The starting design is a helical minibinder of 87 residues that rests against helices of an Hpt domain-containing protein from Georgenia. All structures and outcomes here are computed, and none has been checked by experiment.

Target sequence: MNEGALDRSQLSGLVEQVGVQATAGMVDRFIEMVPARLSRLRLAVVTGEDLRDVSLSLGCSAQMLGAHALADAATRCRTEHGAAAERALAEVEALAGPTCHALRGARAALSGR

Starting design: MIDYDAIDFDEFDLEEAQDAILDDMAENLGRAFKFVVAVAKSGSADAVVRKIARAKAKGKIPRSQRLLMDNLSSFLPVARDVARRRR

In silico complex, binder last:
């Protein structure tokens, strides 16, 4: 069940502002980026290096597409410390798959239009 | 808080503005959406993408901002057709 991973009304709002083709392209680029961003985020949480950049990169793109839970967890990776930051990272890693799955479904629906 | 609708993106100095824009996005992630939409509405997406690429080539984008700037530059070209669809 992927409904909690993706705010479809936020995504529809994006379609209204930039169109179906642009929205579909943004979804495709996000899904393509996610594995690399997860790897970079894990390293950033462990080392402290580039943490703001990586968390904003993932968080901003997720928020724009309506993936609010993923965006919020990515933000907590940089605003929390110690065990709380590690729990936030685990949450990002757990949400990534369901989020991309929901986005693929929404993307397919856009193409059927 | 930045007024993205007031920015003249043809005159936009990315190197001067990037820290302020990124700080605004860090305060509220929804600002990334406003930035992308404002650039798309302006019809200047290609110009902004070229400015990001030029700044990157000159070493003017700090390492601490590189991934976010790559994200922004990746999304801007897909939004550029918004102005073309308007009457």
């Amino acid at each position: 069940m992927n409904e909690g991973a993706l705010d479809r009304s936020q995504l529809s709002g994006l379609v209204e502002q930039v169109g179906v083709q642009a929205t579909a392209g943004m979804v495709d680029r996000f899904i393509e980026m996610v594995p690399a961003r997860l790897s970079r985020l894990r390293l950033a949480v462990v080392t402290g290096e580039d943490l703001r950049d990586v968390s904003l990169s993932l968080g901003c793109s997720a928020q724009m597409l309506g993936a609010h839970a993923l965006a919020d967890a990515a933000t907590r990776c940089r605003t929390e410390h110690g065990a709380a930051a590690e729990r936030a990272l685990a949450e990002v890693e757990a949400l990534a798959g369901p989020t991309c799955h929901a986005l693929r479904g929404a993307r397919a629906a856009l193409s059927g239009r | 808080m930045i007024d993205y609708d007031a920015i003249d993106f043809d005159e936009f100095d990315l190197e001067e503005a990037q820290d302020a824009i990124l700080d605004d996005m860090a305060e509220n992630l929804g600002r990334a959406f406003k930035f992308v939409v404002a650039v798309a509405k302006s019809g200047s997406a290609d110009a902004v993408v070229r400015k990001i690429a030029r700044a990157k080539a000159k070493g003017k984008i700090p390492r601490s901002q590189r991934l976010l700037m790559d994200n922004l530059s990746s999304f801007l070209p897909v939004a550029r057709d918004v102005a073309r669809r308007r009457r």

Binder helix 1 lies by target Arg52 and Leu56, and helix 2 covers target Cys60 and Met64. Helix 4 runs from target Asp53 and Arg37 past Met33, Arg29 and Met26. Each mutant is made from, and compared with, the best design so far, called the template.

## Mutant 1: N71D

Binder Asn71, in helix 4, touches target Met33 and hydrogen-bonds to Arg37 and Ser57. In the model, does N71D tighten or loosen the complex?

Result: It tightens the modelled complex greatly, and this mutant becomes the template.

Asp71 keeps target Met33 and a hydrogen bond to Ser57, and now forms a salt bridge with Arg37. Pairing opposite charges without adding bulk probably explains the gain, though contacts also shift elsewhere, including a new hydrogen bond from binder Lys41 to target Gln17.

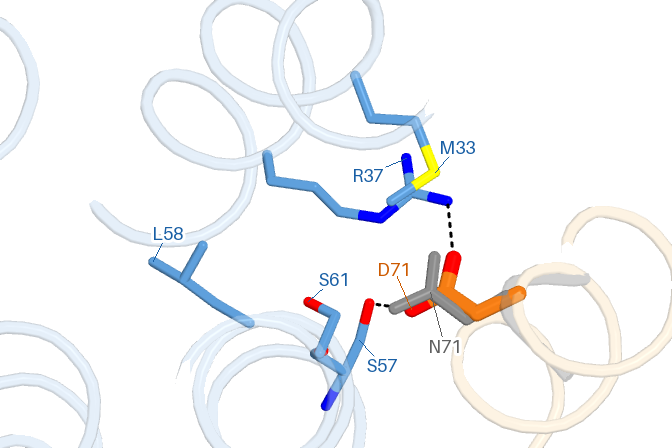
N71D beside target Met33, Arg37 and Ser57, with the old side chain gray, the new one orange and target residues blue. Dashes in these pictures mark polar contacts in a single prediction; the text goes by what most predictions agree on, which may be fewer bonds.

## Mutant 2: F75L

Binder Phe75, in helix 4, nestles among target Met26, Arg29, Phe30, Met33, Ser61 and Met64. Should we expect F75L to leave binding intact, or change it?

Result: Predicted binding changes for the worse, so Phe75 stays.

Leu75 reaches only target Met26 and Met64. Leucine is also hydrophobic, but seems too small to fill this largely nonpolar pocket.

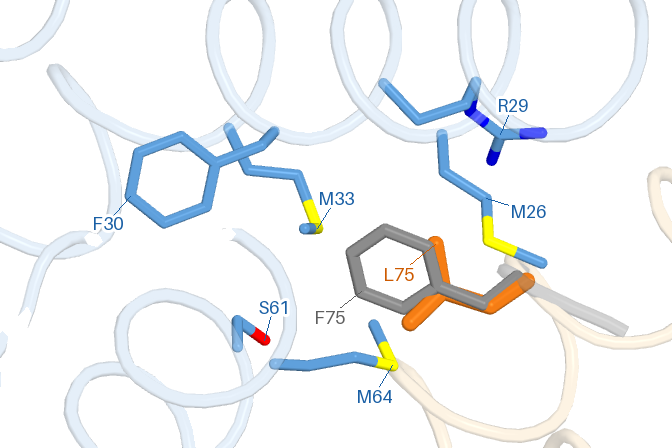
F75L among target Met26, Phe30, Met33 and Met64.

## Mutant 3: F33H

Binder Phe33, in helix 2, leans on target Leu14 and Met64. Where does F33H land relative to the template?

Result: On par in the prediction, so it is not kept.

His33 holds both contacts and hydrogen-bonds to target Gln17, which loses its bond to binder Lys41. The exchange may simply cancel out.

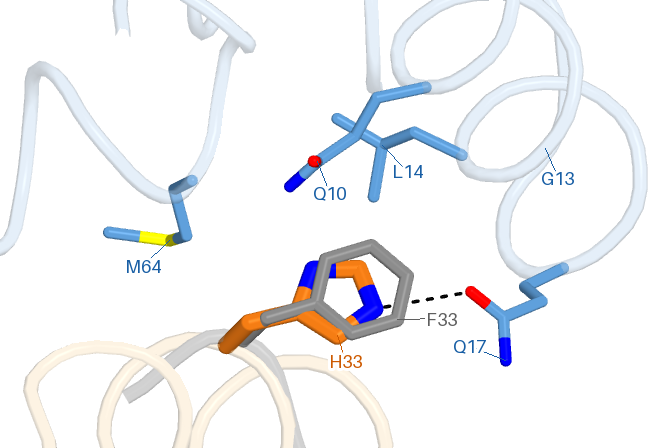
F33H with target Leu14, Gln17 and Met64.

## Mutant 4: L22V

Binder Leu22, in helix 1, only grazes target Arg52 and Leu56. Does L22V make the modelled complex tighter or looser?

Result: The modelled complex is tighter, and L22V joins N71D in the template.

Val22 brushes the same two residues just as lightly, so the contacts do not explain the improvement.

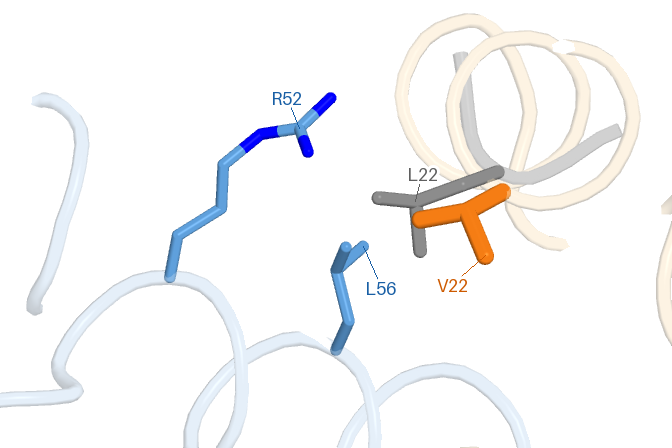
L22V near target Arg52 and Leu56.

## Mutant 5: A26G

Binder Ala26, in helix 1, rests on target Leu56, and a backbone hydrogen bond links it to target Arg78. Should A26G be expected to alter binding?

Result: Predicted binding is essentially intact, and the template keeps Ala26.

Gly26 makes only faint contact with target Arg52, Leu56 and Arg78, which suggests that alanine's interactions contribute little.

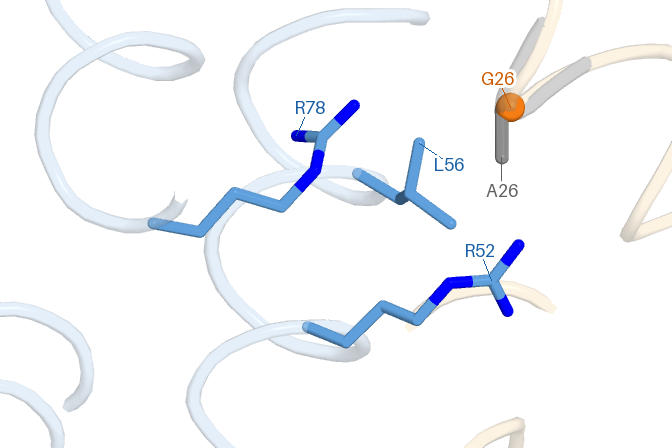
A26G near target Arg52, Leu56 and Arg78.

## Mutant 6: R87H

Binder Arg87, in the loop that ends the chain, has no lasting contact with the target. How does R87H compare with the template?

Result: The two are computed to be about level, and Arg87 stays.

His87 finds no steady partner either, so this position probably lies too far from the interface to matter.

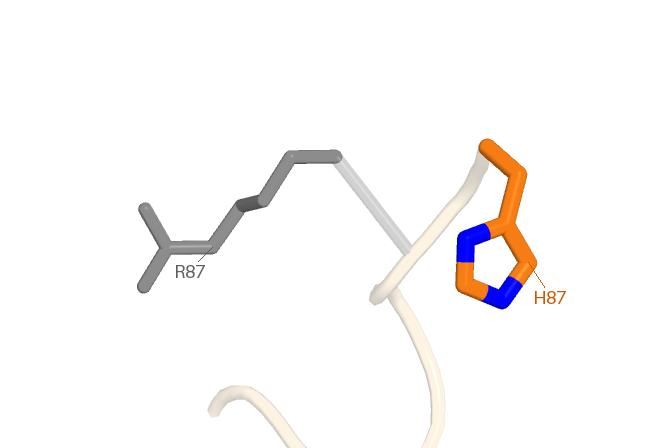
R87H, with the old binder laid onto the new pose and no target residue close enough to draw.

## Mutant 7: A26Q

Binder Ala26 offers target Leu56 just a methyl group, alongside its backbone bond with target Arg78. In the model, does A26Q tighten or loosen the complex?

Result: Neither; the modelled complex holds about as well, and the template stands.

Gln26 hydrogen-bonds to target Arg52 and lies against Leu56 and Arg78. The cost of ordering a flexible side chain may offset the new bond.

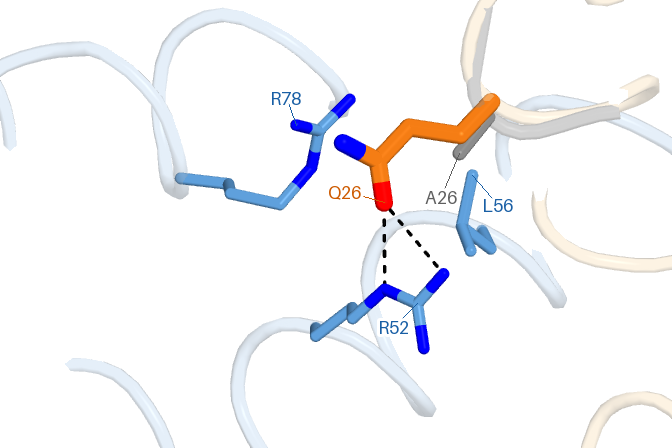
A26Q with target Arg52, Leu56 and Arg78.

## Mutant 8: P77E

Binder Pro77 sits in helix 4 without any consistent target contact. Should we expect P77E to preserve binding, or change it?

Result: Predicted binding changes greatly for the better, and P77E enters the template.

Glu77 forms a salt bridge with target Arg29, which also gains a backbone hydrogen bond with binder Ser74. Binder Val82 shifts from target Val18 to Gln21 and Ala22. The charge pair is a likely cause, and removing proline may also steady the helix; this mutant cannot separate the two effects.

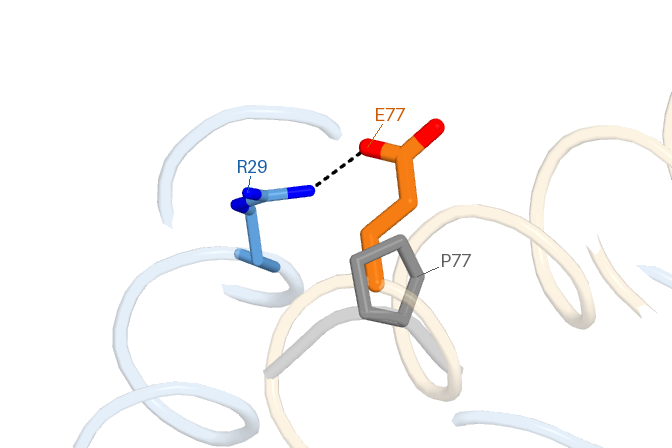
P77E beside target Arg29.

## Mutant 9: F75Y

Binder Phe75 fills the pocket lined by target Met26, Phe30, Met33, Ser61 and Met64. Where does F75Y fall against the template?

Result: About even in the model, so Phe75 remains.

Tyr75 keeps the pocket contacts except target Met33 and hydrogen-bonds to Ser61, while binder Asp71 loses the bond it has formed to that serine. The ring apparently preserves the fit that leucine loses, and the hydroxyl trades one bond for another.

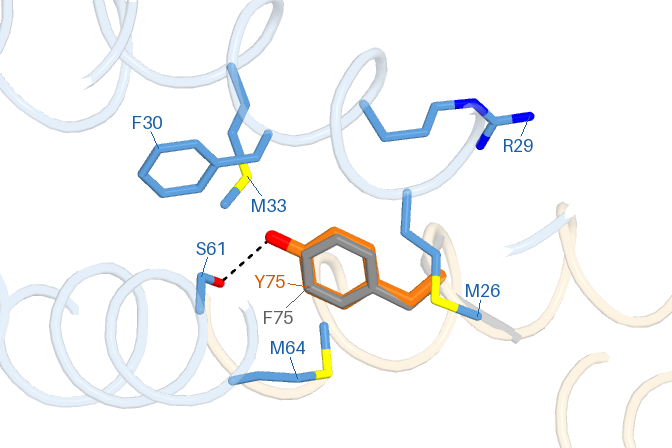
F75Y among target Met26, Phe30, Ser61 and Met64.

## Mutant 10: A32L

Binder Ala32, in helix 2, touches target Cys60. Is the modelled complex tighter or looser with A32L?

Result: Neither, by the prediction, and the mutation is set aside.

Leu32 still meets target Cys60. Binder Leu29 gains contact with that cysteine while binder Met25 and Leu68 lose it, so the extra bulk seems only to redistribute the packing.

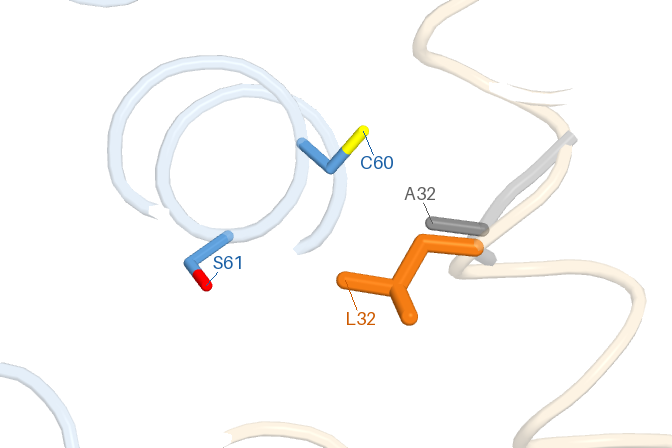
A32L beside target Cys60 and Ser61.

## Mutant 11: L67F

Binder Leu67, in helix 4, lies against target Arg37, Arg40, Asp53 and Val54, with a backbone hydrogen bond to Asp53. Should L67F leave binding as it is?

Result: Yes, predicted binding is much the same, and Leu67 stays.

Phe67 retains all of these and also reaches target Asp50. Leucine probably covers the useful surface already.

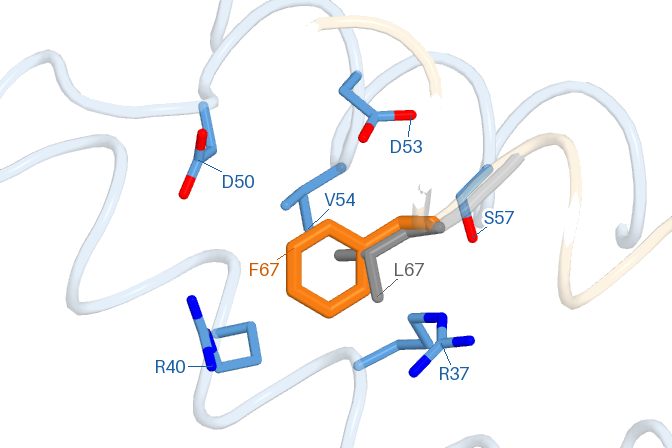
L67F with target Arg37, Arg40, Asp50, Asp53 and Val54.

## Mutant 12: F33A

The ring of binder Phe33 spans target Leu14 and Met64. Does F33A land above, below or level with the template?

Result: Roughly level in the prediction, leaving the template unchanged.

Ala33 keeps target Met64 but loses Leu14. This ring appears far less important than that of binder Phe75.

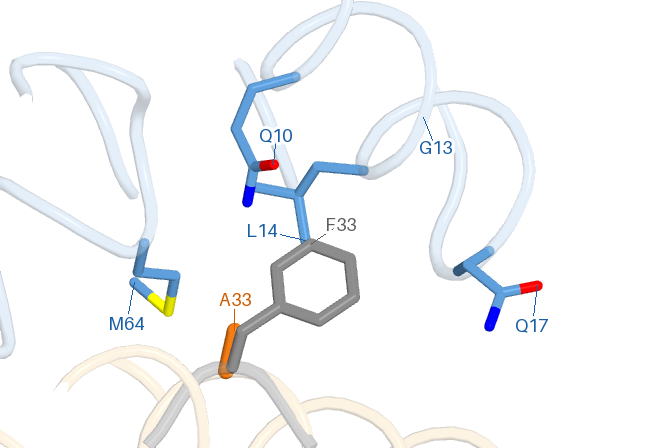
F33A near target Leu14, Gln17 and Met64.

## Mutant 13: E77D

Binder Glu77 pairs its charge with target Arg29. In the model, does E77D strengthen or weaken the complex?

Result: Neither to any clear degree in the model, so Glu77 is retained.

Asp77 is shorter but still makes the salt bridge, suggesting that either acid has enough reach.

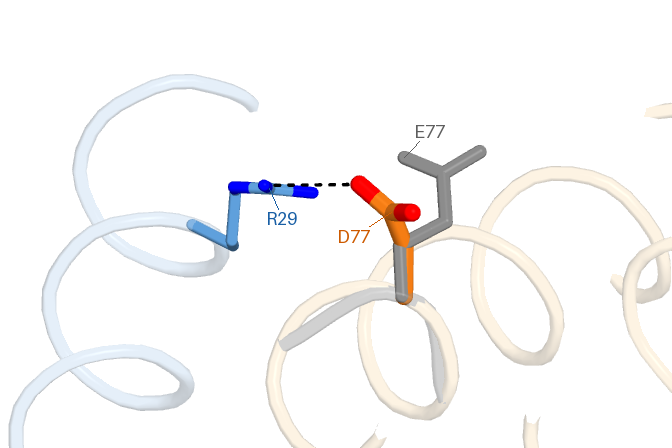
E77D beside target Arg29.

## Mutant 14: V82I

Binder Val82, late in helix 4, touches target Gln21 and Ala22. Should we expect V82I to change binding?

Result: No, computed binding holds about steady, and Val82 stays.

Ile82 meets the same two residues, so its additional carbon seems to find nothing new to cover.

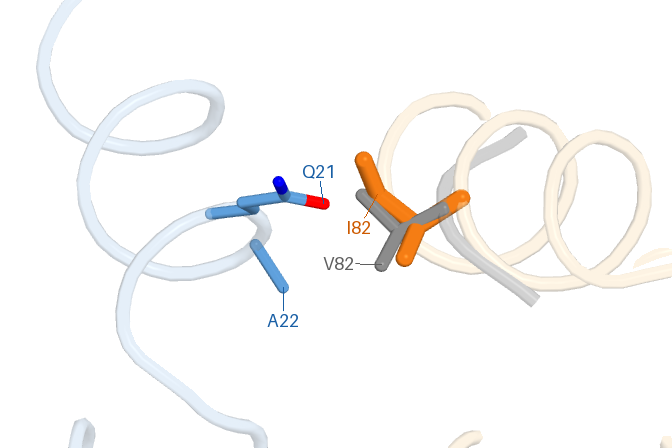
V82I beside target Gln21 and Ala22.

## Mutant 15: F33T

Binder Phe33 makes nonpolar contact with target Leu14 and Met64. Where does F33T place relative to the template?

Result: It is predicted to be on par and is not carried forward.

Thr33 touches only target Met64. Binder Met25 also loses target Cys60, and binder Lys41 its bond to target Gln17, so these contacts appear dispensable.

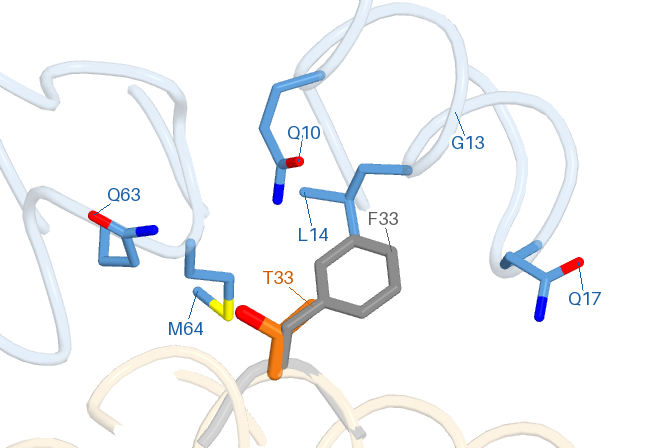
F33T near target Leu14, Gln17 and Met64.

## Mutant 16: A26L

In the current template, binder Ala26 contacts only target Leu56. Does A26L tighten or loosen the modelled complex?

Result: Neither; predicted binding is about the same, and Ala26 remains.

Leu26 touches target Arg52 as well as Leu56. Together with glycine and glutamine, it suggests that size matters little here.

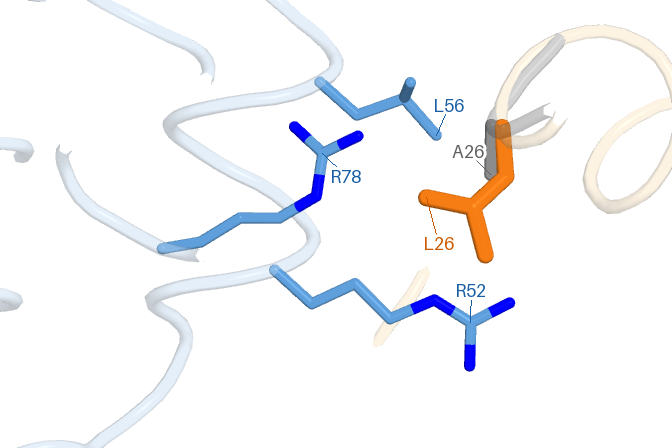
A26L near target Arg52, Leu56 and Arg78.

## What the target wants

The best design carries L22V/N71D/P77E. Its interface is modelled with confidence, and it is predicted to bind far better than the start.

Final design: MIDYDAIDFDEFDLEEAQDAIVDDMAENLGRAFKFVVAVAKSGSADAVVRKIARAKAKGKIPRSQRLLMDDLSSFLEVARDVARRRR

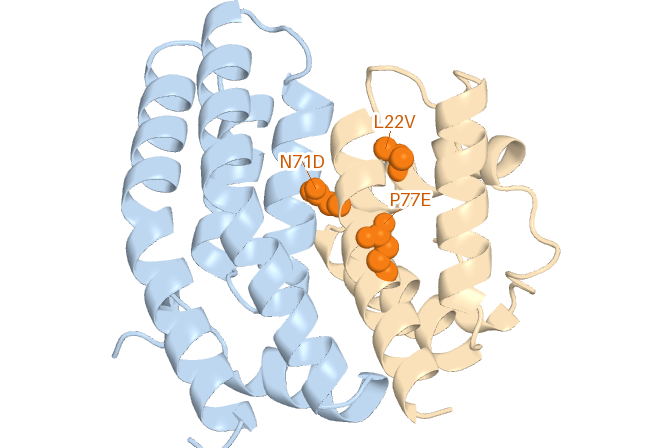
The whole final complex, with the target pale blue, the binder pale orange and side chains that differ from the start as orange spheres.

The predictions favor a binder whose helix 4 sets an aromatic ring between two acids. Asp71 pairs with target Arg37, and Glu or Asp in place of proline at binder position 77 pairs with target Arg29. Between them, Phe or Tyr at position 75 fills the target's methionine-rich pocket. Valine is also favored over leucine at binder position 22, for reasons the contacts do not reveal.

Binder positions 26, 32, 33, 67, 82 and 87 tolerate the substitutions tried, and extra bulk brings no predicted gain where it is tested. What the predictions disfavor is shrinking the ring at position 75 to leucine, or leaving target Arg29 or Arg37 without an acidic partner.